# A helical minibinder against an SCP2 domain-containing protein

The starting design was a 64-residue minibinder that laid two helices against an SCP2 domain-containing protein from Rhabditomorpha.

Starting design: QEEEEEVSLRALERLIREAFEDLSAYMAQGDGVDEREVRRRFRRLEALIELRRELEERLRRRAQ

Target: MTFKSDVVFDEIKERINTEKELAKKVSTAFRITVTASDGTVKKWTVDTKSDPAYVGDEDREVEVEINIKDEDFMKIAQGKMKPDQAFMQGKMKLKGNITKAMKLKTILDPSMLKSKL

Backbone model:
Amino acid sequence: MTFKSDVVFDEIKERINTEKELAKKVSTAFRITVTASDGTVKKWTVDTKSDPAYVGDEDREVEVEINIKDEDFMKIAQGKMKPDQAFMQGKMKLKGNITKAMKLKTILDPSMLKSKL
Amino acid sequence: QEEEEEVSLRALERLIREAFEDLSAYMAQGDGVDEREVRRRFRRLEALIELRRELEERLRRRAQ
Repeated sequence: MTFKSDVVFDEIKERINTEKELAKKVSTAFRITVTASDGTVKKWTVDTKSDPAYVGDEDREVEVEINIKDEDFMKIAQGKMKPDQAFMQGKMKLKGNITKAMKLKTILDPSMLKSKL
Repeated sequence: QEEEEEVSLRALERLIREAFEDLSAYMAQGDGVDEREVRRRFRRLEALIELRRELEERLRRRAQ
């Protein structure tokens, strides 16, 4: 089944490959695991430290691990929920380098993501 | 009882926000930030979030 968040990761991939300053600003390797409503899991690697940057399913070393429901990830990308609120509400779980985890806000900024409504 | 737990939930939400703000301010210092201290503050924040989840679940079960 296709995850709702697939389009978000595709947009992130496009942006970090066309806006080199964005990758440098983020400079973090993430593992983002989304869980669908039926319990199925999809793991994404978002590596903005490599040149070229990488978004895909390869199992690379990462600095930050994030676990979240697919639906909640979509709400963040759409600007319906702020990342800080999702974390404080327990909807987003973080492991790894916490200081670098804050860079997630930069790649999930709705004003920088092109919404496909 | 139900009222006391609702007051506790609001207080806990306030503590979570404060802990998040404290951690964020600490990390914003930049140079000299101690990663052990970041992790300690993060663990405290996580514990508060888990406690809030447990309290919410208890309230939900009582409403059933």

Every structure and outcome here was predicted by computer, with nothing measured in a lab.

On the binder's first helix, I16 touched target M88, F20 covered target D84, F87 and M88, and M27 reached target I98, T99 and M102. On the second, V38 met target I98, while F42, L45 and I49 gathered around target F87. R52 hydrogen-bonded to the backbone of target M88 and leaned on target Q89. Below, residues belong to the binder unless marked as the target's.

## The nonpolar core around target F87 and M88

With the starting design as the current lead, F20A with F42W was predicted to bind far more weakly. No reliable pose emerged. Alanine removed the ring covering target F87 and M88, while tryptophan added bulk where F42 had met target F87, L94 and I98, so either a cavity or crowding could be responsible.

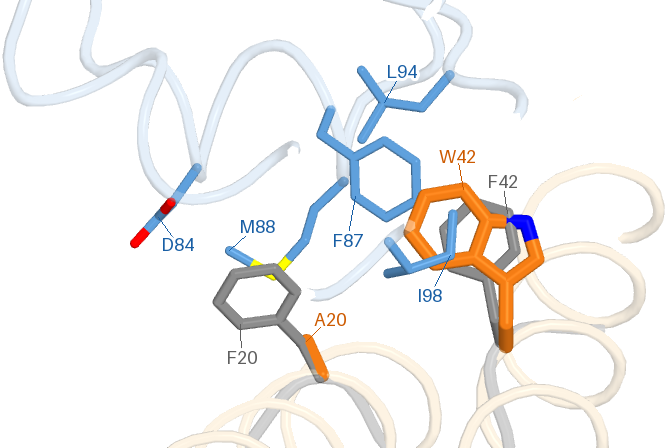
F20A and F42W overlaid on the earlier pose by target D84, F87, M88, L94 and I98, with old side chains gray, new ones orange and target residues blue. The close-ups each come from a single predicted structure, whose polar contacts are dashed; only those that persist from model to model count as bonds in the text.

F20D with R52Y sent computed binding sharply down, leaving the binder's placement uncertain. Aspartate would bring a negative charge to nonpolar surface beside the acidic target D84, and tyrosine might not reproduce R52's backbone hydrogen bond.

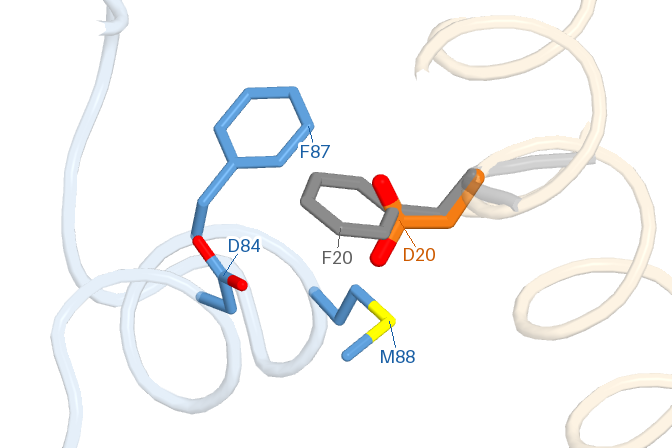
F20D on the earlier pose, with target D84, F87 and M88.

The mutant carrying R17W and I49F was predicted to bind more weakly. W17 rested on target M88, which arginine had only grazed, and F49 kept isoleucine's contacts with target F87 and M88. These contacts do not explain the decline.

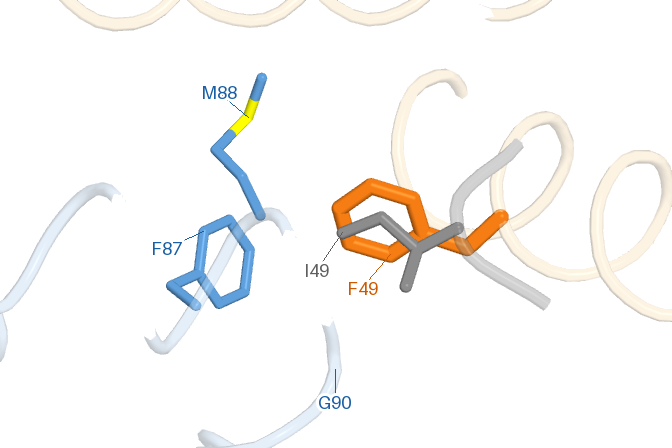
I49F beside target F87, M88 and G90.

At the same positions, R17K with I49Y was predicted to be severely damaging, and no dependable complex was found. Lysine preserved the charge, so suspicion falls more on tyrosine, whose ring and hydroxyl may fit poorly against target F87 and M88.

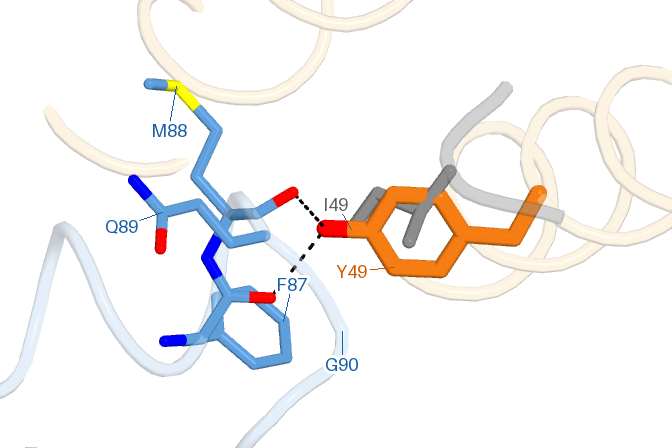
I49Y beside target F87, M88, Q89 and G90.

Pairing F42L with R52F lowered computed binding greatly and left the pose unresolved. Leucine offers less surface to target F87, L94 and I98, and a phenylalanine side chain cannot donate R52's hydrogen bond.

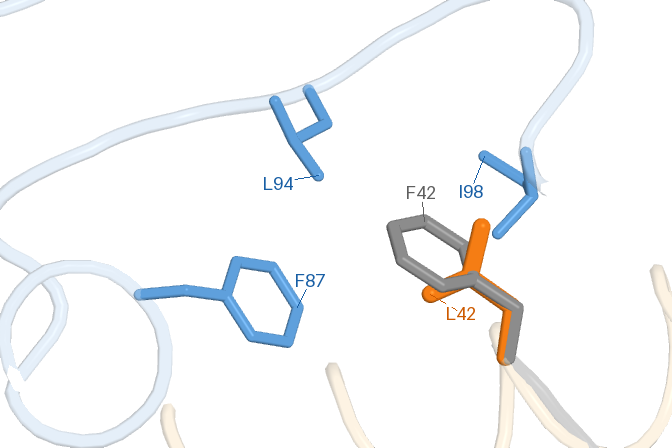
F42L on the earlier pose, with target F87, L94 and I98.

F42A with R52M was predicted to bind much more weakly, with no convincing placement. Alanine would leave the nonpolar patch beneath F42 largely uncovered, while methionine would give up the bond to the backbone of target M88.

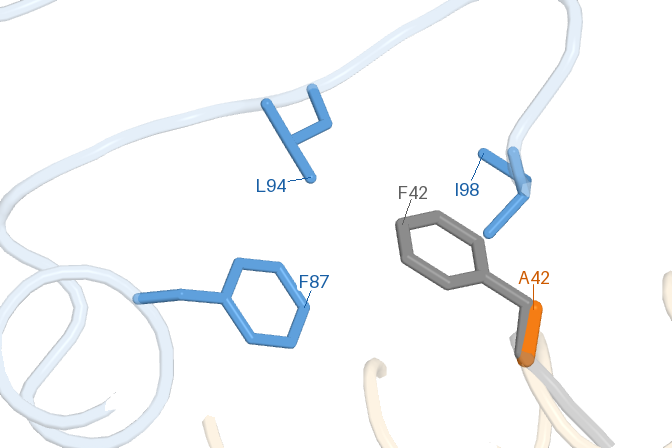
F42A on the earlier pose, with target F87, L94 and I98.

For F20M with E46F, computed binding fell steeply. The pose was uncertain, but flexible methionine may be a poor substitute for a flat ring over target F87 and M88. E46 had only brushed target L94, though exchanging its charge for a bulky ring could also have mattered.

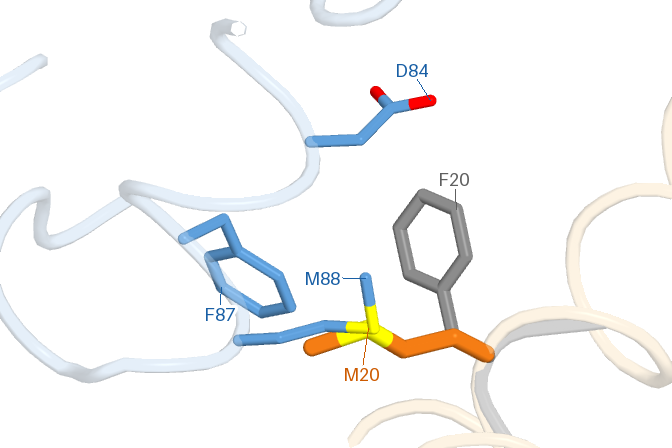
F20M on the earlier pose, with target D84, F87 and M88.

## The flanks near target T99 and Q89

M27I with R52M was predicted to bind more tightly and became the current lead. I27 kept target T99 and M102 but let go of target I98, and M52 stayed against target Q89 without arginine's hydrogen bond. Neighbouring R53 now bonded to the backbone of target Q89 and lay against target G90, despite the like charge of target K93 nearby.

That new anchor may explain the gain, although neither mutation can be credited alone. The result also suggests that F42A was the main liability when it accompanied R52M.

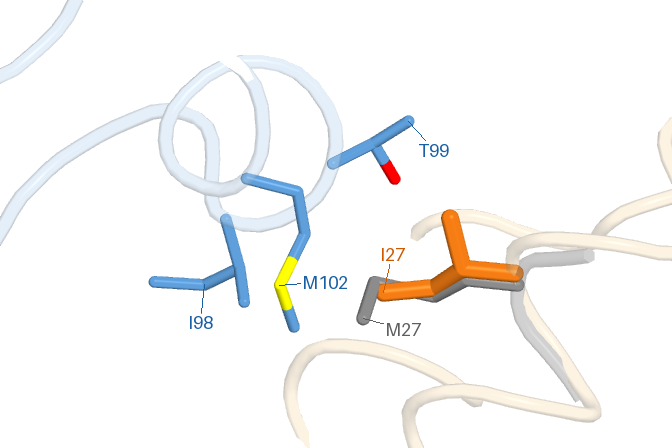
M27I beside target I98, T99 and M102.

Made on this new lead, R36P with R53M was predicted to be highly damaging. The binder took a different pose, with M53 just skimming target T99, whereas R53 had bonded to the backbone of target Q89 and G90. Position 36 made no lasting contact before or after, but proline could have distorted the second helix.

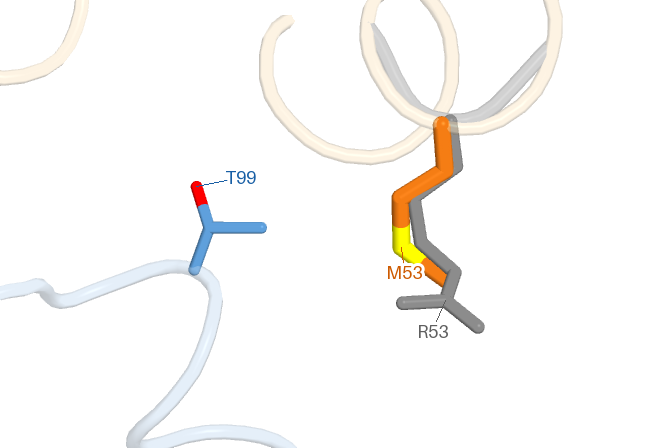
R53M near target T99, with the old binder laid onto the new pose.

L23K with I27M made computed binding drop a long way, and no trustworthy pose remained. Methionine had been compatible with docking in the starting design, which points tentatively to lysine, a charge placed where L23 had lightly touched the nonpolar target I98.

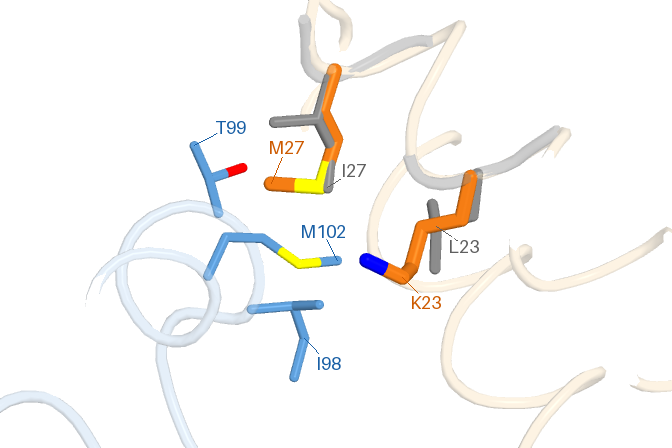
L23K and I27M on the earlier pose, with target I98, T99 and M102.

The R17L and I27Y mutant was predicted to bind far more weakly and could not be placed reliably. In the current lead, R17 rested on target M88 and I27 on target T99 and M102. Tyrosine may be too large for the latter site, though its effect was not isolated.

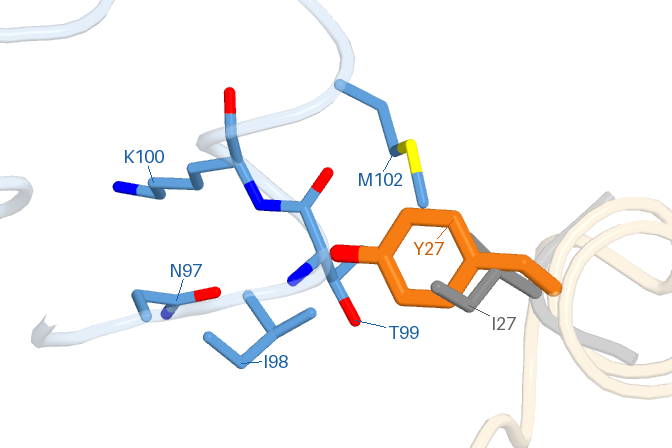
I27Y on the earlier pose, with target N97, I98, T99, K100 and M102.

Combining E21Q with R53M cut computed binding drastically. The binder shifted, and M53 lay against target K25, K103 and T106, away from arginine's former partners. Neither residue at position 21 held a steady contact, so the loss of R53's backbone hydrogen bonds is the likelier cause.

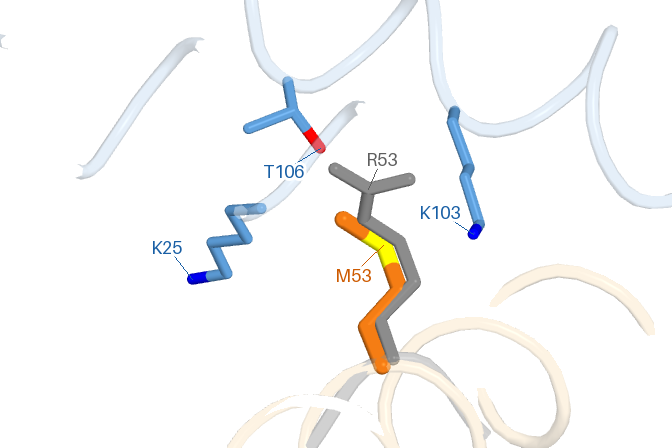
R53M by target K25, K103 and T106, with the old binder laid onto the new pose.

## Along the contact faces of both helices

R17L with F20L was predicted to bind more weakly. L17 spread from target M88 onto target D84 and Q85, while L20 kept target D84 and F87 but lost target M88. Elsewhere, E13 reached target M88, S24 hydrogen-bonded to target K105, and M52 moved from target Q89 to M88. However, F42 parted from target L94 and L45 from target F87, suggesting that added peripheral contacts could not compensate for a looser core.

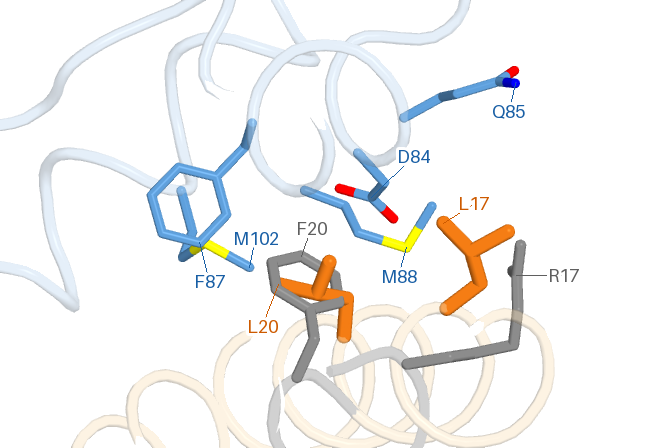
R17L and F20L beside target D84, Q85, F87, M88 and M102.

Together, R39N and R53M were predicted to be very damaging. R39 had hydrogen-bonded to the backbone of target G96, whereas the shorter N39 only grazed target I98. M53 still touched target G90 but made no hydrogen bond. Both arginines probably helped by reaching backbone carbonyls with their long side chains.

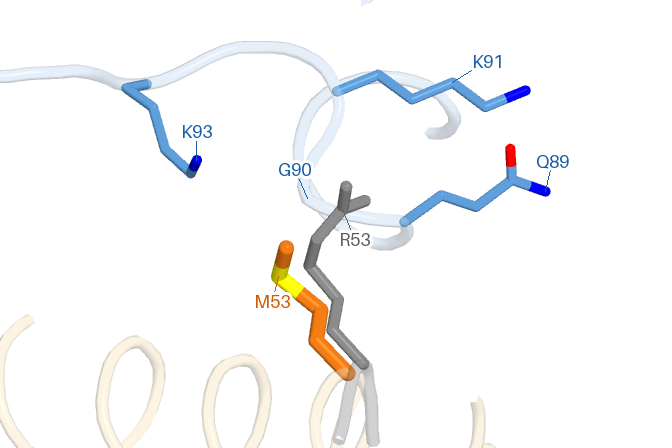
R53M beside target Q89, G90, K91 and K93.

With F20V and I27L, computed binding went far down and no clear pose was found. Valine is probably too short to span target D84, F87 and M88, and leucine's different branching may alter the fit at target T99 and M102.

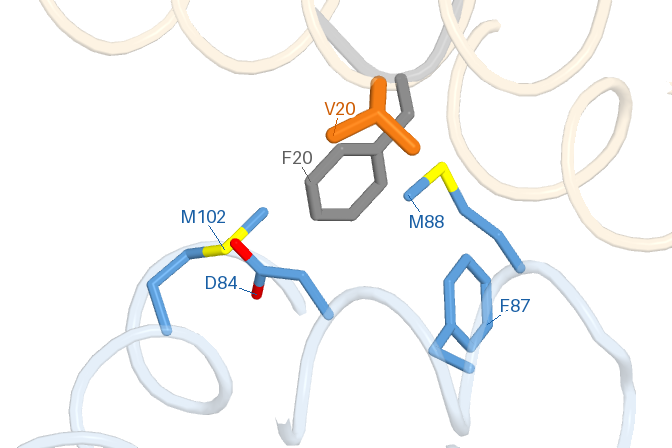
F20V on the earlier pose, with target D84, F87, M88 and M102.

L23I with R53D was predicted to bind much more weakly, with the docking left in doubt. L23I was a conservative mutation at a marginal contact with target I98. Aspartate might have attracted target K93, but it lacks arginine's reach and hydrogen-bond donors, which seem to matter more here.

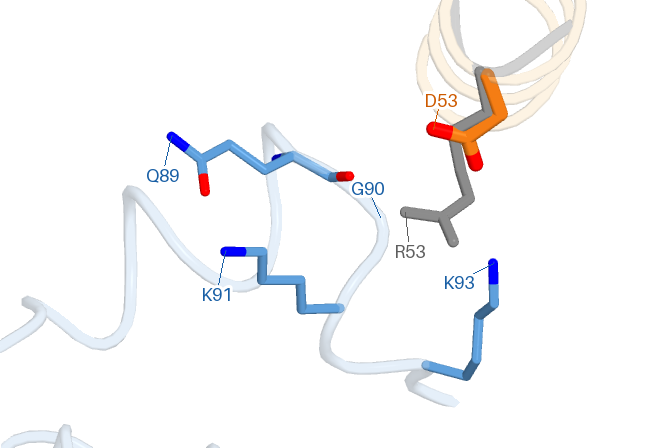
R53D on the earlier pose, with target Q89, G90, K91 and K93.

L45F with M52I brought a large fall in computed binding and gave no settled arrangement. A ring at position 45 may crowd target F87, and branched isoleucine may not follow methionine's path to target Q89.

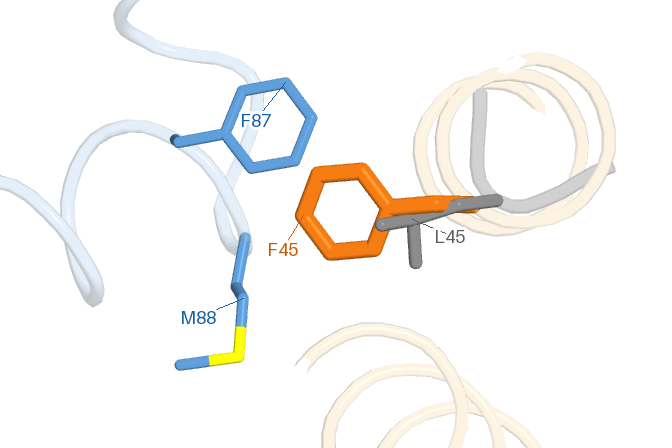
L45F on the earlier pose, with target F87 and M88.

The mutant with F20N and F42R was predicted to bind far more weakly and lacked a credible pose. Both rings around target F87 gave way to polar or charged groups, which are presumably costly to bury on this oily surface.

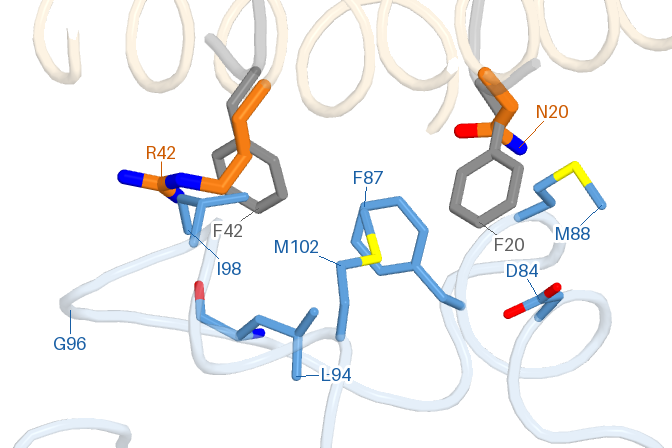
F20N and F42R on the earlier pose, with target residues including F87, M88, L94 and I98.

E35Q with L45T raised computed binding, and this mutant became the current lead. Q35 kept glutamate's hydrogen bond to target T99, the smaller T45 still touched target F87, and F20 gained a contact with target M102. Less bulk at position 45 may have let the core settle, or removing the charge at 35 may have helped; the two were not separated.

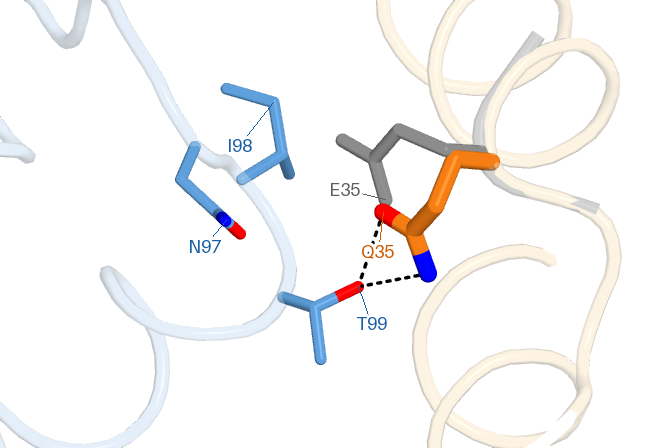
E35Q beside target N97, I98 and T99.

## The interface as a whole

The best design carried M27I, E35Q, L45T and R52M. It had a confidently modelled interface and was predicted to bind far more tightly than the start.

Final design: QEEEEEVSLRALERLIREAFEDLSAYIAQGDGVDQREVRRRFRRTEALIELMRELEERLRRRAQ

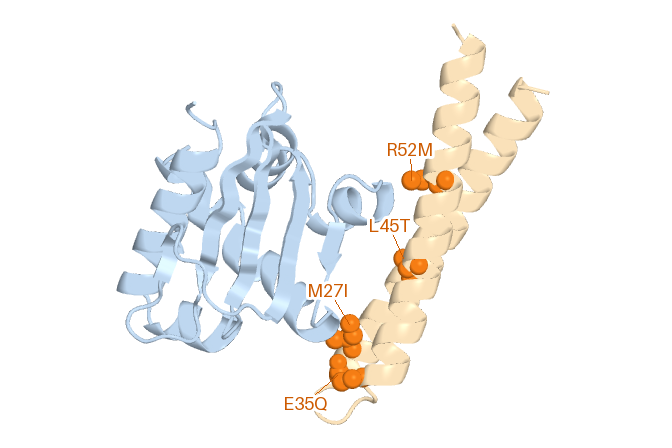
The final complex, with the target pale blue, the binder pale orange and side chains that differ from the start as orange spheres.

For this target, the predictions favor a nonpolar core built on two phenylalanines: F20 over target F87, M88 and M102, and F42 against target F87, L94 and I98. Around them they favor modestly sized side chains, namely I16, I27, V38, T45 and I49, with R17 on target M88 and flexible M52 on target Q89. At the rim they favor hydrogen-bonding groups with enough reach: Q35 for target T99, and R39 and R53 for the backbone of target G96 and Q89, respectively.

Because mutations came in pairs, rules for single positions remain inferences. The most consistent is to keep F20, F42 and R53, since every mutant replacing one was predicted to bind more weakly. The predictions also argue against aromatic bulk at 27, 45 or 49, new charges on the nonpolar patch, and proline within a helix.